The surface covered by this nanobody joined a pair of strands to a neighboring helix, with hydrophobic side chains at its center and charged ones along its rim. It belonged to a DUF3088 domain-containing protein from Pseudodesulfovibrio. Every structure and outcome here was computed, and none rests on a binding measurement.

Target sequence: MKDILFLLRGDFTKDTIGPFYCPDCIALEGILSYFPELREKINVVYVDYDQPRKALVDVLGEENQSCPALVLANPAQAGGLGITVKKSQFRSFLDDQKDILHYLHQIHGTSRAAS

Starting nanobody: QVQLQQSGGGLVQAGGSLRLSCAASGRLDSLYVIGWFRQAPGKEREFVGGISFILEETTYADSVRGRFTISRDDAKATVYLQMNSLKPEDTAVYYCATPRDGSFKIREGSDYIWGQGTQVTVSS

A model of the two together, with the target as the first chain:
Amino acid sequence: MKDILFLLRGDFTKDTIGPFYCPDCIALEGILSYFPELREKINVVYVDYDQPRKALVDVLGEENQSCPALVLANPAQAGGLGITVKKSQFRSFLDDQKDILHYLHQIHGTSRAAS
Amino acid sequence: QVQLQQSGGGLVQAGGSLRLSCAASGRLDSLYVIGWFRQAPGKEREFVGGISFILEETTYADSVRGRFTISRDDAKATVYLQMNSLKPEDTAVYYCATPRDGSFKIREGSDYIWGQGTQVTVSS
Repeated sequence: MKDILFLLRGDFTKDTIGPFYCPDCIALEGILSYFPELREKINVVYVDYDQPRKALVDVLGEENQSCPALVLANPAQAGGLGITVKKSQFRSFLDDQKDILHYLHQIHGTSRAAS
Repeated sequence: QVQLQQSGGGLVQAGGSLRLSCAASGRLDSLYVIGWFRQAPGKEREFVGGISFILEETTYADSVRGRFTISRDDAKATVYLQMNSLKPEDTAVYYCATPRDGSFKIREGSDYIWGQGTQVTVSS
């Protein structure tokens, strides 16, 4: 089973105002652009802005619908990386964009952010 | 929109086997889940089984568990329903379906994209 990376789809509107993009998701899109082979190693799933975000609800429950989110197939791989692993009723996940980027660097060999 | 094209089916004696096919017009992993349903004459459509491609799970109704198996062929974008030990009460039109709303699970009351249906008749 592969990790699942949830991202907000392209640009979107809020209450007929927009267009907007998700600032935290755009960094993940950038990494996917630099490392397109990553799309073969993890499942990248785009959801629309409006809630309920049914794919996220199916995996993480109604209380965990933020994007970006990385649902971990093997939570043990996140151990010792200094990142915050959250638990829903059934799945472990990361919901911090910087933690997700760090995980992808350590596990899949993507570049790390310059400080 | 994805389209679901069904094939297989037919007439078979009780105890026999059939394999139904459900071919998608796109990649299976972009559909997330496909479910199988059936409708016997005079009855409501009922869930038979489903496969989640993202969650890598299969589920089955109690009435078919152990007799029916769902499998996939990603190269052909096709899901199969292998039906073994068929009984006359398995006689129905069988449908494959995928949710329109991006769900990863089959839920009662969801809005689906349906295949065209395939008749299965099991004679005693």

Numbering runs sequentially along each chain, without an antibody scheme. At the start, the binder's Y32, I54 and F104 lay against the target's strands, while its CDR3 loop also met K54 and D58 on the target's helix. Each design was compared with the incumbent, the best one so far.

## Design 1: L55E

L55E, in CDR2, scored far below the starting design. The leucine had only grazed target M1, V59 and R91, yet glutamate left the binder without a reliable placement. Such light contacts did not explain the loss.

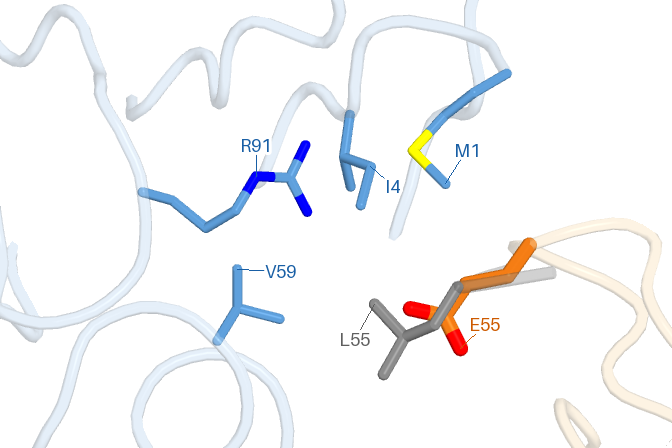
L55E near target M1, I4, V59 and R91, with the old side chain gray, the new one orange and target residues blue. Here and below, any dashes link polar atoms that lie close in one sampled model; the text counts only contacts that most of the models share.

## Design 2: I54V/S103K

I54V/S103K was predicted to destabilize the complex severely. In CDR2, I54 had rested against target I4 and N43; in CDR3, S103 had brushed target K54 and D58. No dependable pose emerged, and the shorter branch and added charge could not be judged separately.

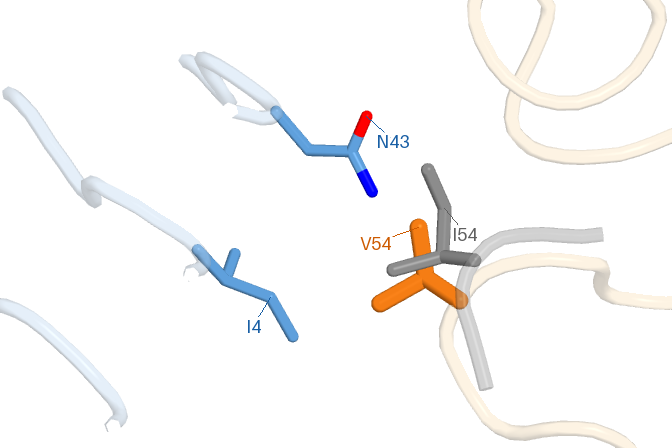
I54V beside target I4 and N43.

## Design 3: K105R

K105R, in CDR3, scored level with the incumbent and was not kept. Lysine had lain against target D58 with a backbone hydrogen bond, and arginine bonded to that residue's backbone. Either long, basic side chain seemed to serve.

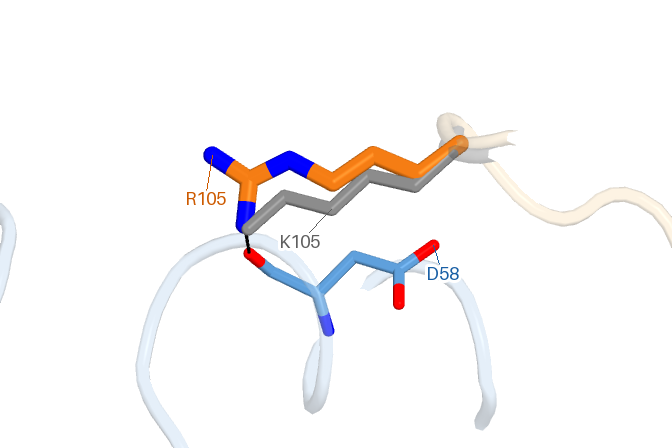
K105R beside target D58.

## Design 4: D101N

D101N was expected to reduce affinity. This CDR3 aspartate had formed a salt bridge with target K54, and its neutral counterpart left the pose uncertain. Since asparagine has nearly the same shape, the missing charge was the likely cause.

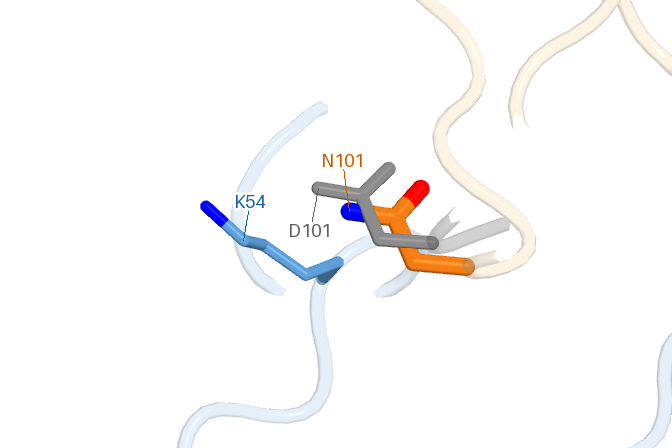
D101N beside target K54.

## Design 5: L55W

With L55W, the design fell far below the incumbent. Leucine's slight contacts with target M1, V59 and R91 gave way to no convincing arrangement. As both an acid and a large aromatic had fared badly, leucine may have been supporting the shape of CDR2.

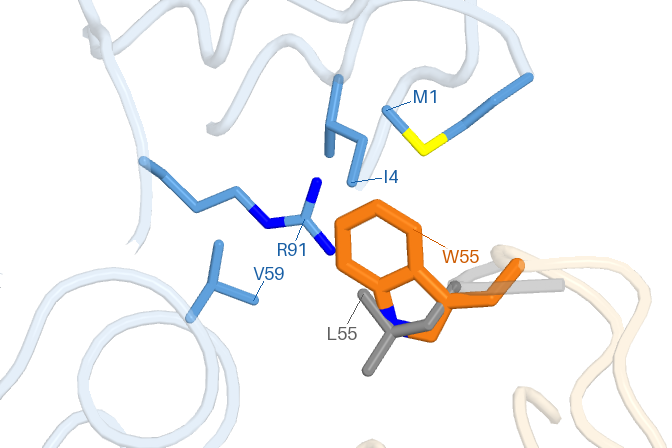
L55W near target M1, I4, V59 and R91.

## Design 6: S103G/R107K

S103G/R107K left predicted affinity essentially unchanged and was set aside. Glycine skimmed the target's helix much as serine had. Lysine preserved arginine's salt bridge to target D58 but sat near the like-charged target K54, and binder F104 lost its packing against D58.

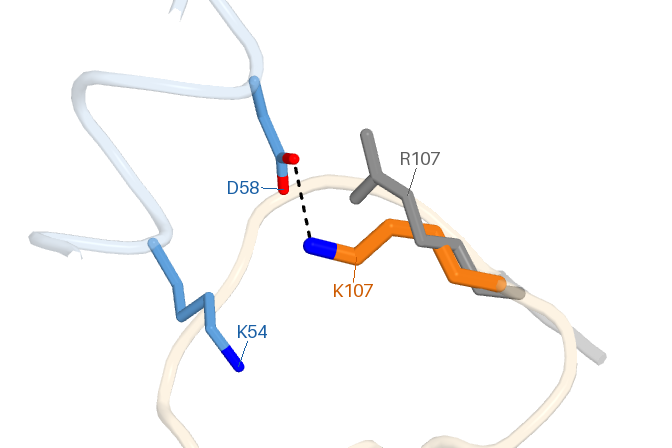
R107K beside target K54 and D58.

## Design 7: S103D

A large drop in affinity was predicted for S103D. Serine had sat just within reach of target K54 and D58, whereas the aspartate variant found no settled pose. Repulsion from D58 may have outweighed any attraction to K54.

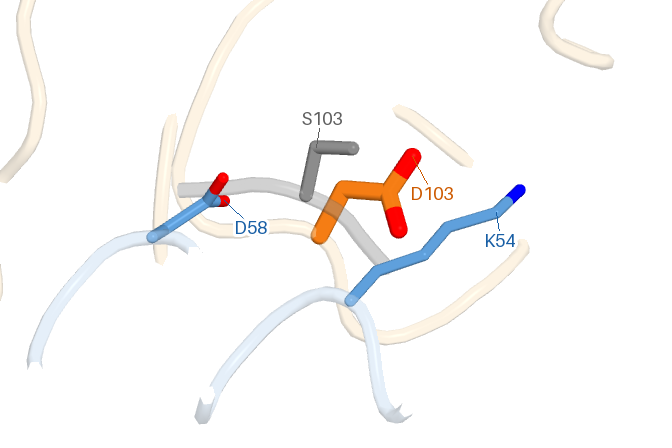
S103D near target K54 and D58.

## Design 8: Y32M

Y32M, in CDR1, scored below the incumbent. Tyrosine had covered V45 on a target strand, and with methionine the placement became doubtful. A flexible chain probably replaced the broad, rigid ring poorly.

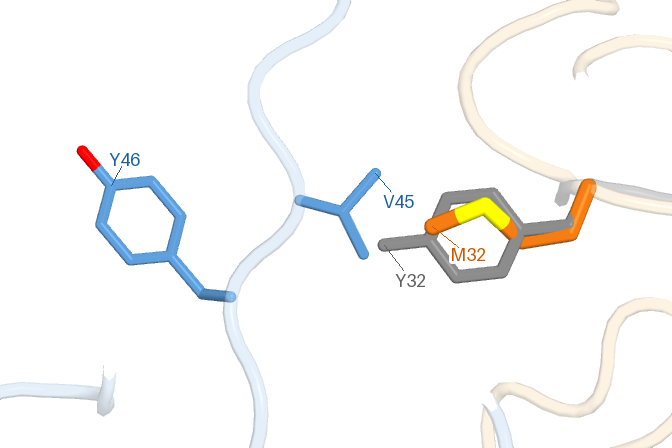
Y32M beside target V45 and Y46.

## Design 9: G102P

G102P was predicted to destabilize the complex greatly. The CDR3 glycine had lightly met target A55, and proline yielded no trustworthy pose. Its ring restricts the backbone, perhaps excluding a turn the loop needed.

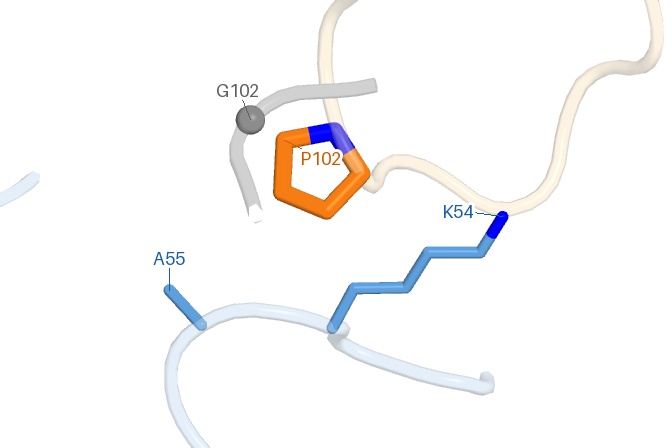
G102P, laid onto the earlier design's pose, near target K54 and A55.

## Design 10: E57D/S103D

The pair E57D/S103D scored far below the incumbent. E57, in CDR2, had made no lasting target contact, and S103 only faint ones with target K54 and D58. The pose was unresolved, but S103D had done similar harm alone, so little could be learned about E57D.

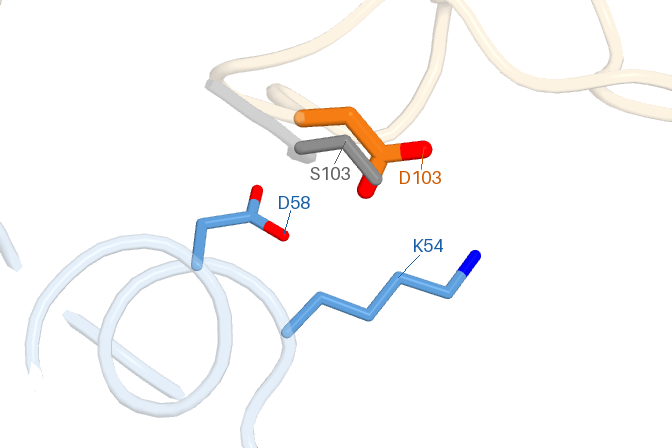
S103D, from the paired substitution, near target K54 and D58.

## Design 11: G102R

G102R was expected to lower affinity. Glycine's glancing contact with target A55 was replaced by no well-defined binding mode. Together with proline, this suggested that the position needed glycine's small size or backbone freedom.

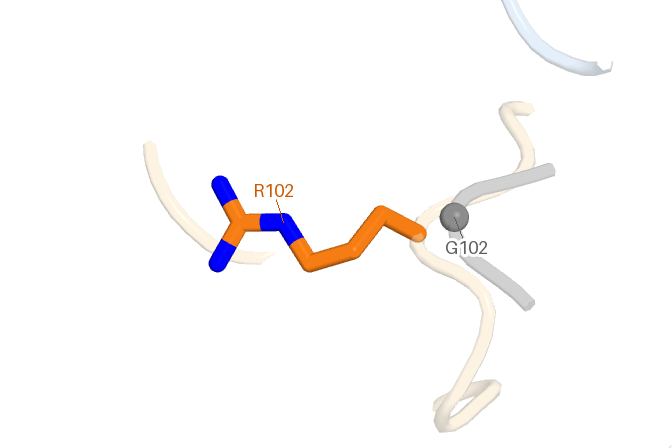
G102R, with no target residue close enough to be drawn.

## Design 12: I54E

For I54E, the prediction was a much less stable complex. Isoleucine had nestled against target I4 and N43, and the glutamate variant could not be placed with confidence. Burying a charge beside the hydrophobic I4 was plausibly costly.

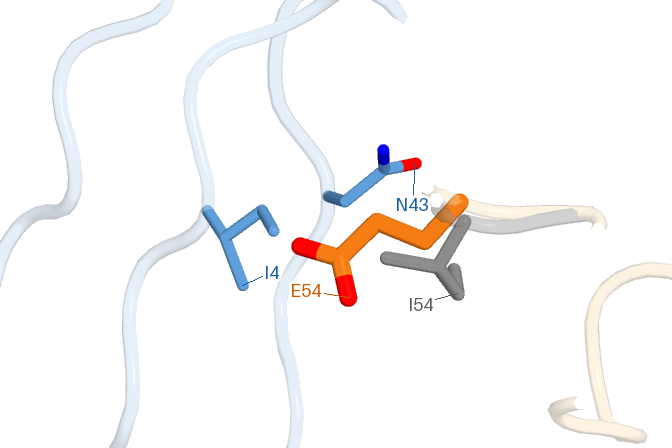
I54E, laid onto the earlier design's pose, near target I4 and N43.

## Design 13: F104L

F104L was predicted to stabilize the complex and became the incumbent. Phenylalanine had spanned target F6, V45, A55, D58 and V59. Leucine gave up V45 and V59 but kept the rest, including the backbone hydrogen bond to D58, while binder I54 now reached V45. The smaller side chain may have let the loops seat more comfortably.

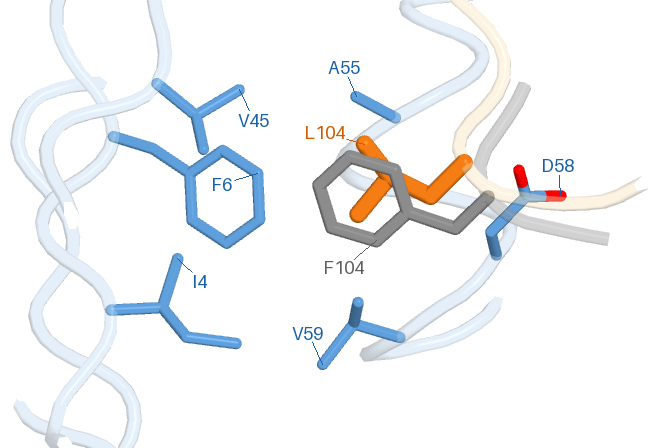
F104L among target I4, F6, V45, A55, D58 and V59.

## Design 14: L104Y

L104Y scored far below the new incumbent. Leucine had fitted against target F6, A55 and D58, but tyrosine produced no credible pose. It restored phenylalanine's bulk and added a hydroxyl, probably too large and polar for this site.

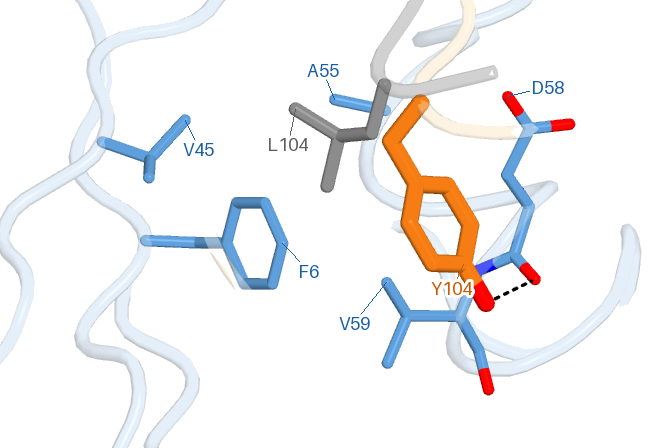
L104Y among target F6, V45, A55, D58 and V59.

## Design 15: R107E

The CDR3 charge reversal R107E was expected to enhance affinity and was carried forward. Arginine had paired with target D58; glutamate paired with target K54 instead, despite lying near D58's like charge.

Binder D101 lost its own bridge to K54, L104 its packing against D58, and K105 its backbone bond there. Meanwhile binder S103 gained a hydrogen bond to D58, and binder D29 gained a salt bridge and backbone bond with target R9. The benefit seemed to come from this wider rearrangement.

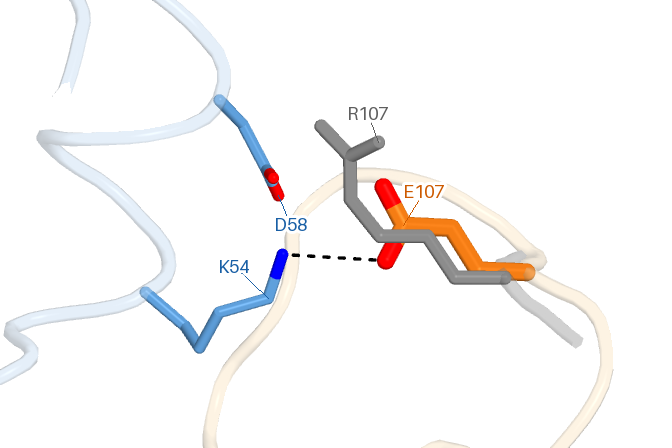
R107E beside target K54 and D58.

## Design 16: S30P/S103G

S30P/S103G scored above the incumbent and replaced it. In CDR1, proline lost serine's marginal contact with target R9. Glycine gave up serine's packing against target K54 and hydrogen bond to D58, merely skirting the helix. The pose shifted, and target R9 lost its packing with binder R27 and its backbone bond with D29.

These losses did not explain the gain. Loop shape may have improved, but neither substitution was tested alone.

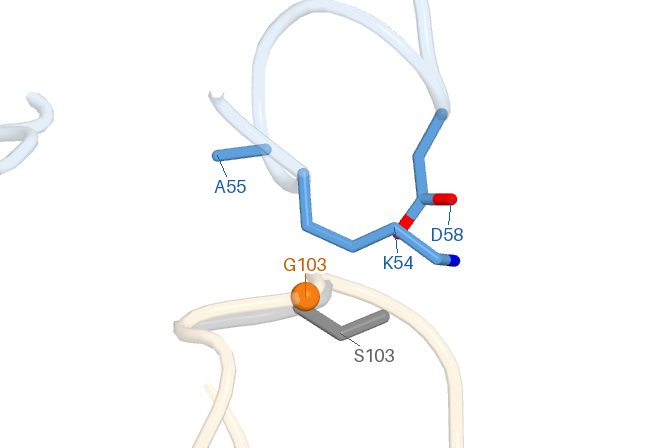
S103G near target K54, A55 and D58.

## Design 17: S110A

S110A was predicted to stabilize the complex further and was retained. Neither serine nor alanine at this CDR3 position held a steady contact with the target. Binder K105, however, regained its backbone hydrogen bond to target D58, suggesting an indirect effect through the loop.

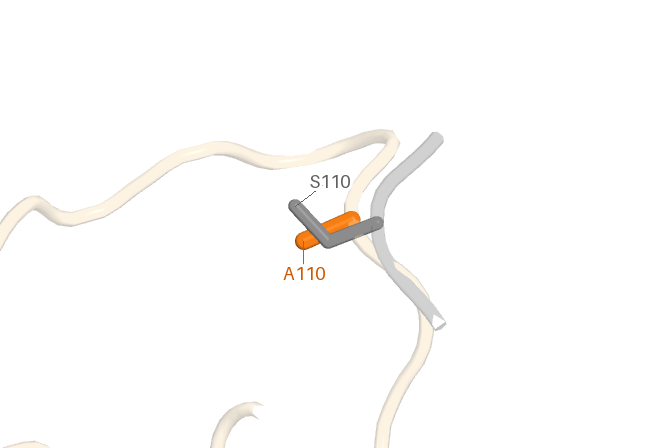
S110A, with no target residue close enough to be drawn.

## Design 18: L104G

L104G was expected to reduce affinity sharply. Glycine kept the backbone bond to target D58 but lost leucine's contacts with target F6 and A55. Binder I54 left target I4 and N43, and K105 lost its bond to D58. A new hydrogen bond from binder K76 to the backbone of target R39 did not compensate, probably because the hydrophobic center stood empty.

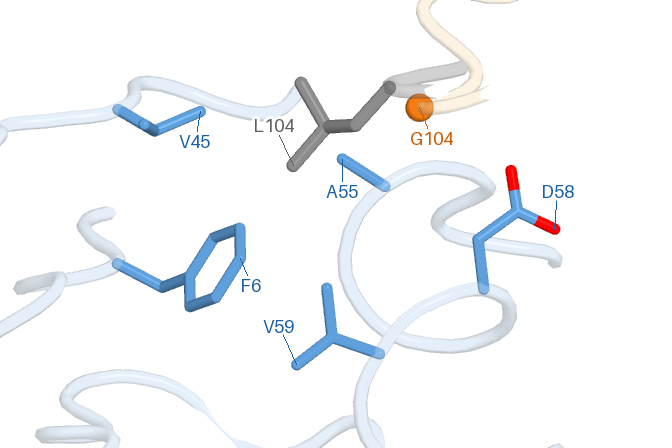
L104G among target F6, V45, A55, D58 and V59.

## Design 19: I54A

I54A scored about the same as the incumbent, which stayed. Alanine traded isoleucine's packing against target I4, N43 and V45 for a backbone hydrogen bond to N43. Binder E56 gained hydrogen bonds to target N43 and the backbone of K2, and E107 no longer lay close to target D58. These polar changes may have offset the lost packing.

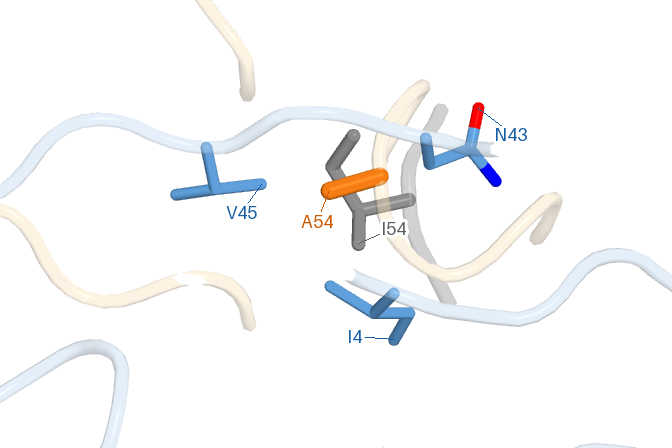
I54A beside target I4, N43 and V45.

## The resulting complex

The best design overall was design 17, carrying S30P/S103G/F104L/R107E/S110A. It scored far above the start, with a confidently predicted interface.

Final nanobody: QVQLQQSGGGLVQAGGSLRLSCAASGRLDPLYVIGWFRQAPGKEREFVGGISFILEETTYADSVRGRFTISRDDAKATVYLQMNSLKPEDTAVYYCATPRDGGLKIEEGADYIWGQGTQVTVSS

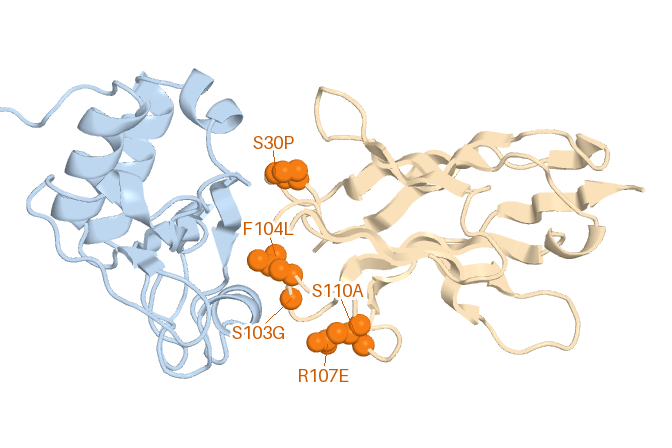
The whole final complex, with the target pale blue, the binder pale orange and side chains that differ from the start as orange spheres.

## What the target wanted

The predictions favored a medium-sized hydrophobic side chain at binder position 104, against target F6 and A55. Leucine surpassed phenylalanine, while tyrosine and glycine fell far short. Along the strands they favored the ring of Y32 over target V45, and an uncharged residue at binder position 54, where alanine matched isoleucine in the late design.

At the rim, they favored acids at binder positions 101 and 107 facing target K54, and the best design also paired D29 with target R9. Target D58 was held by backbone hydrogen bonds involving binder L104 and K105, with arginine an equal substitute at 105.

Lightly contacting positions mattered too. The predictions favored keeping binder L55 and G102, a small neutral residue at 103 and alanine at 110. They argued against acids at binder positions 54, 55 and 103, tryptophan at 55, and proline or arginine at 102.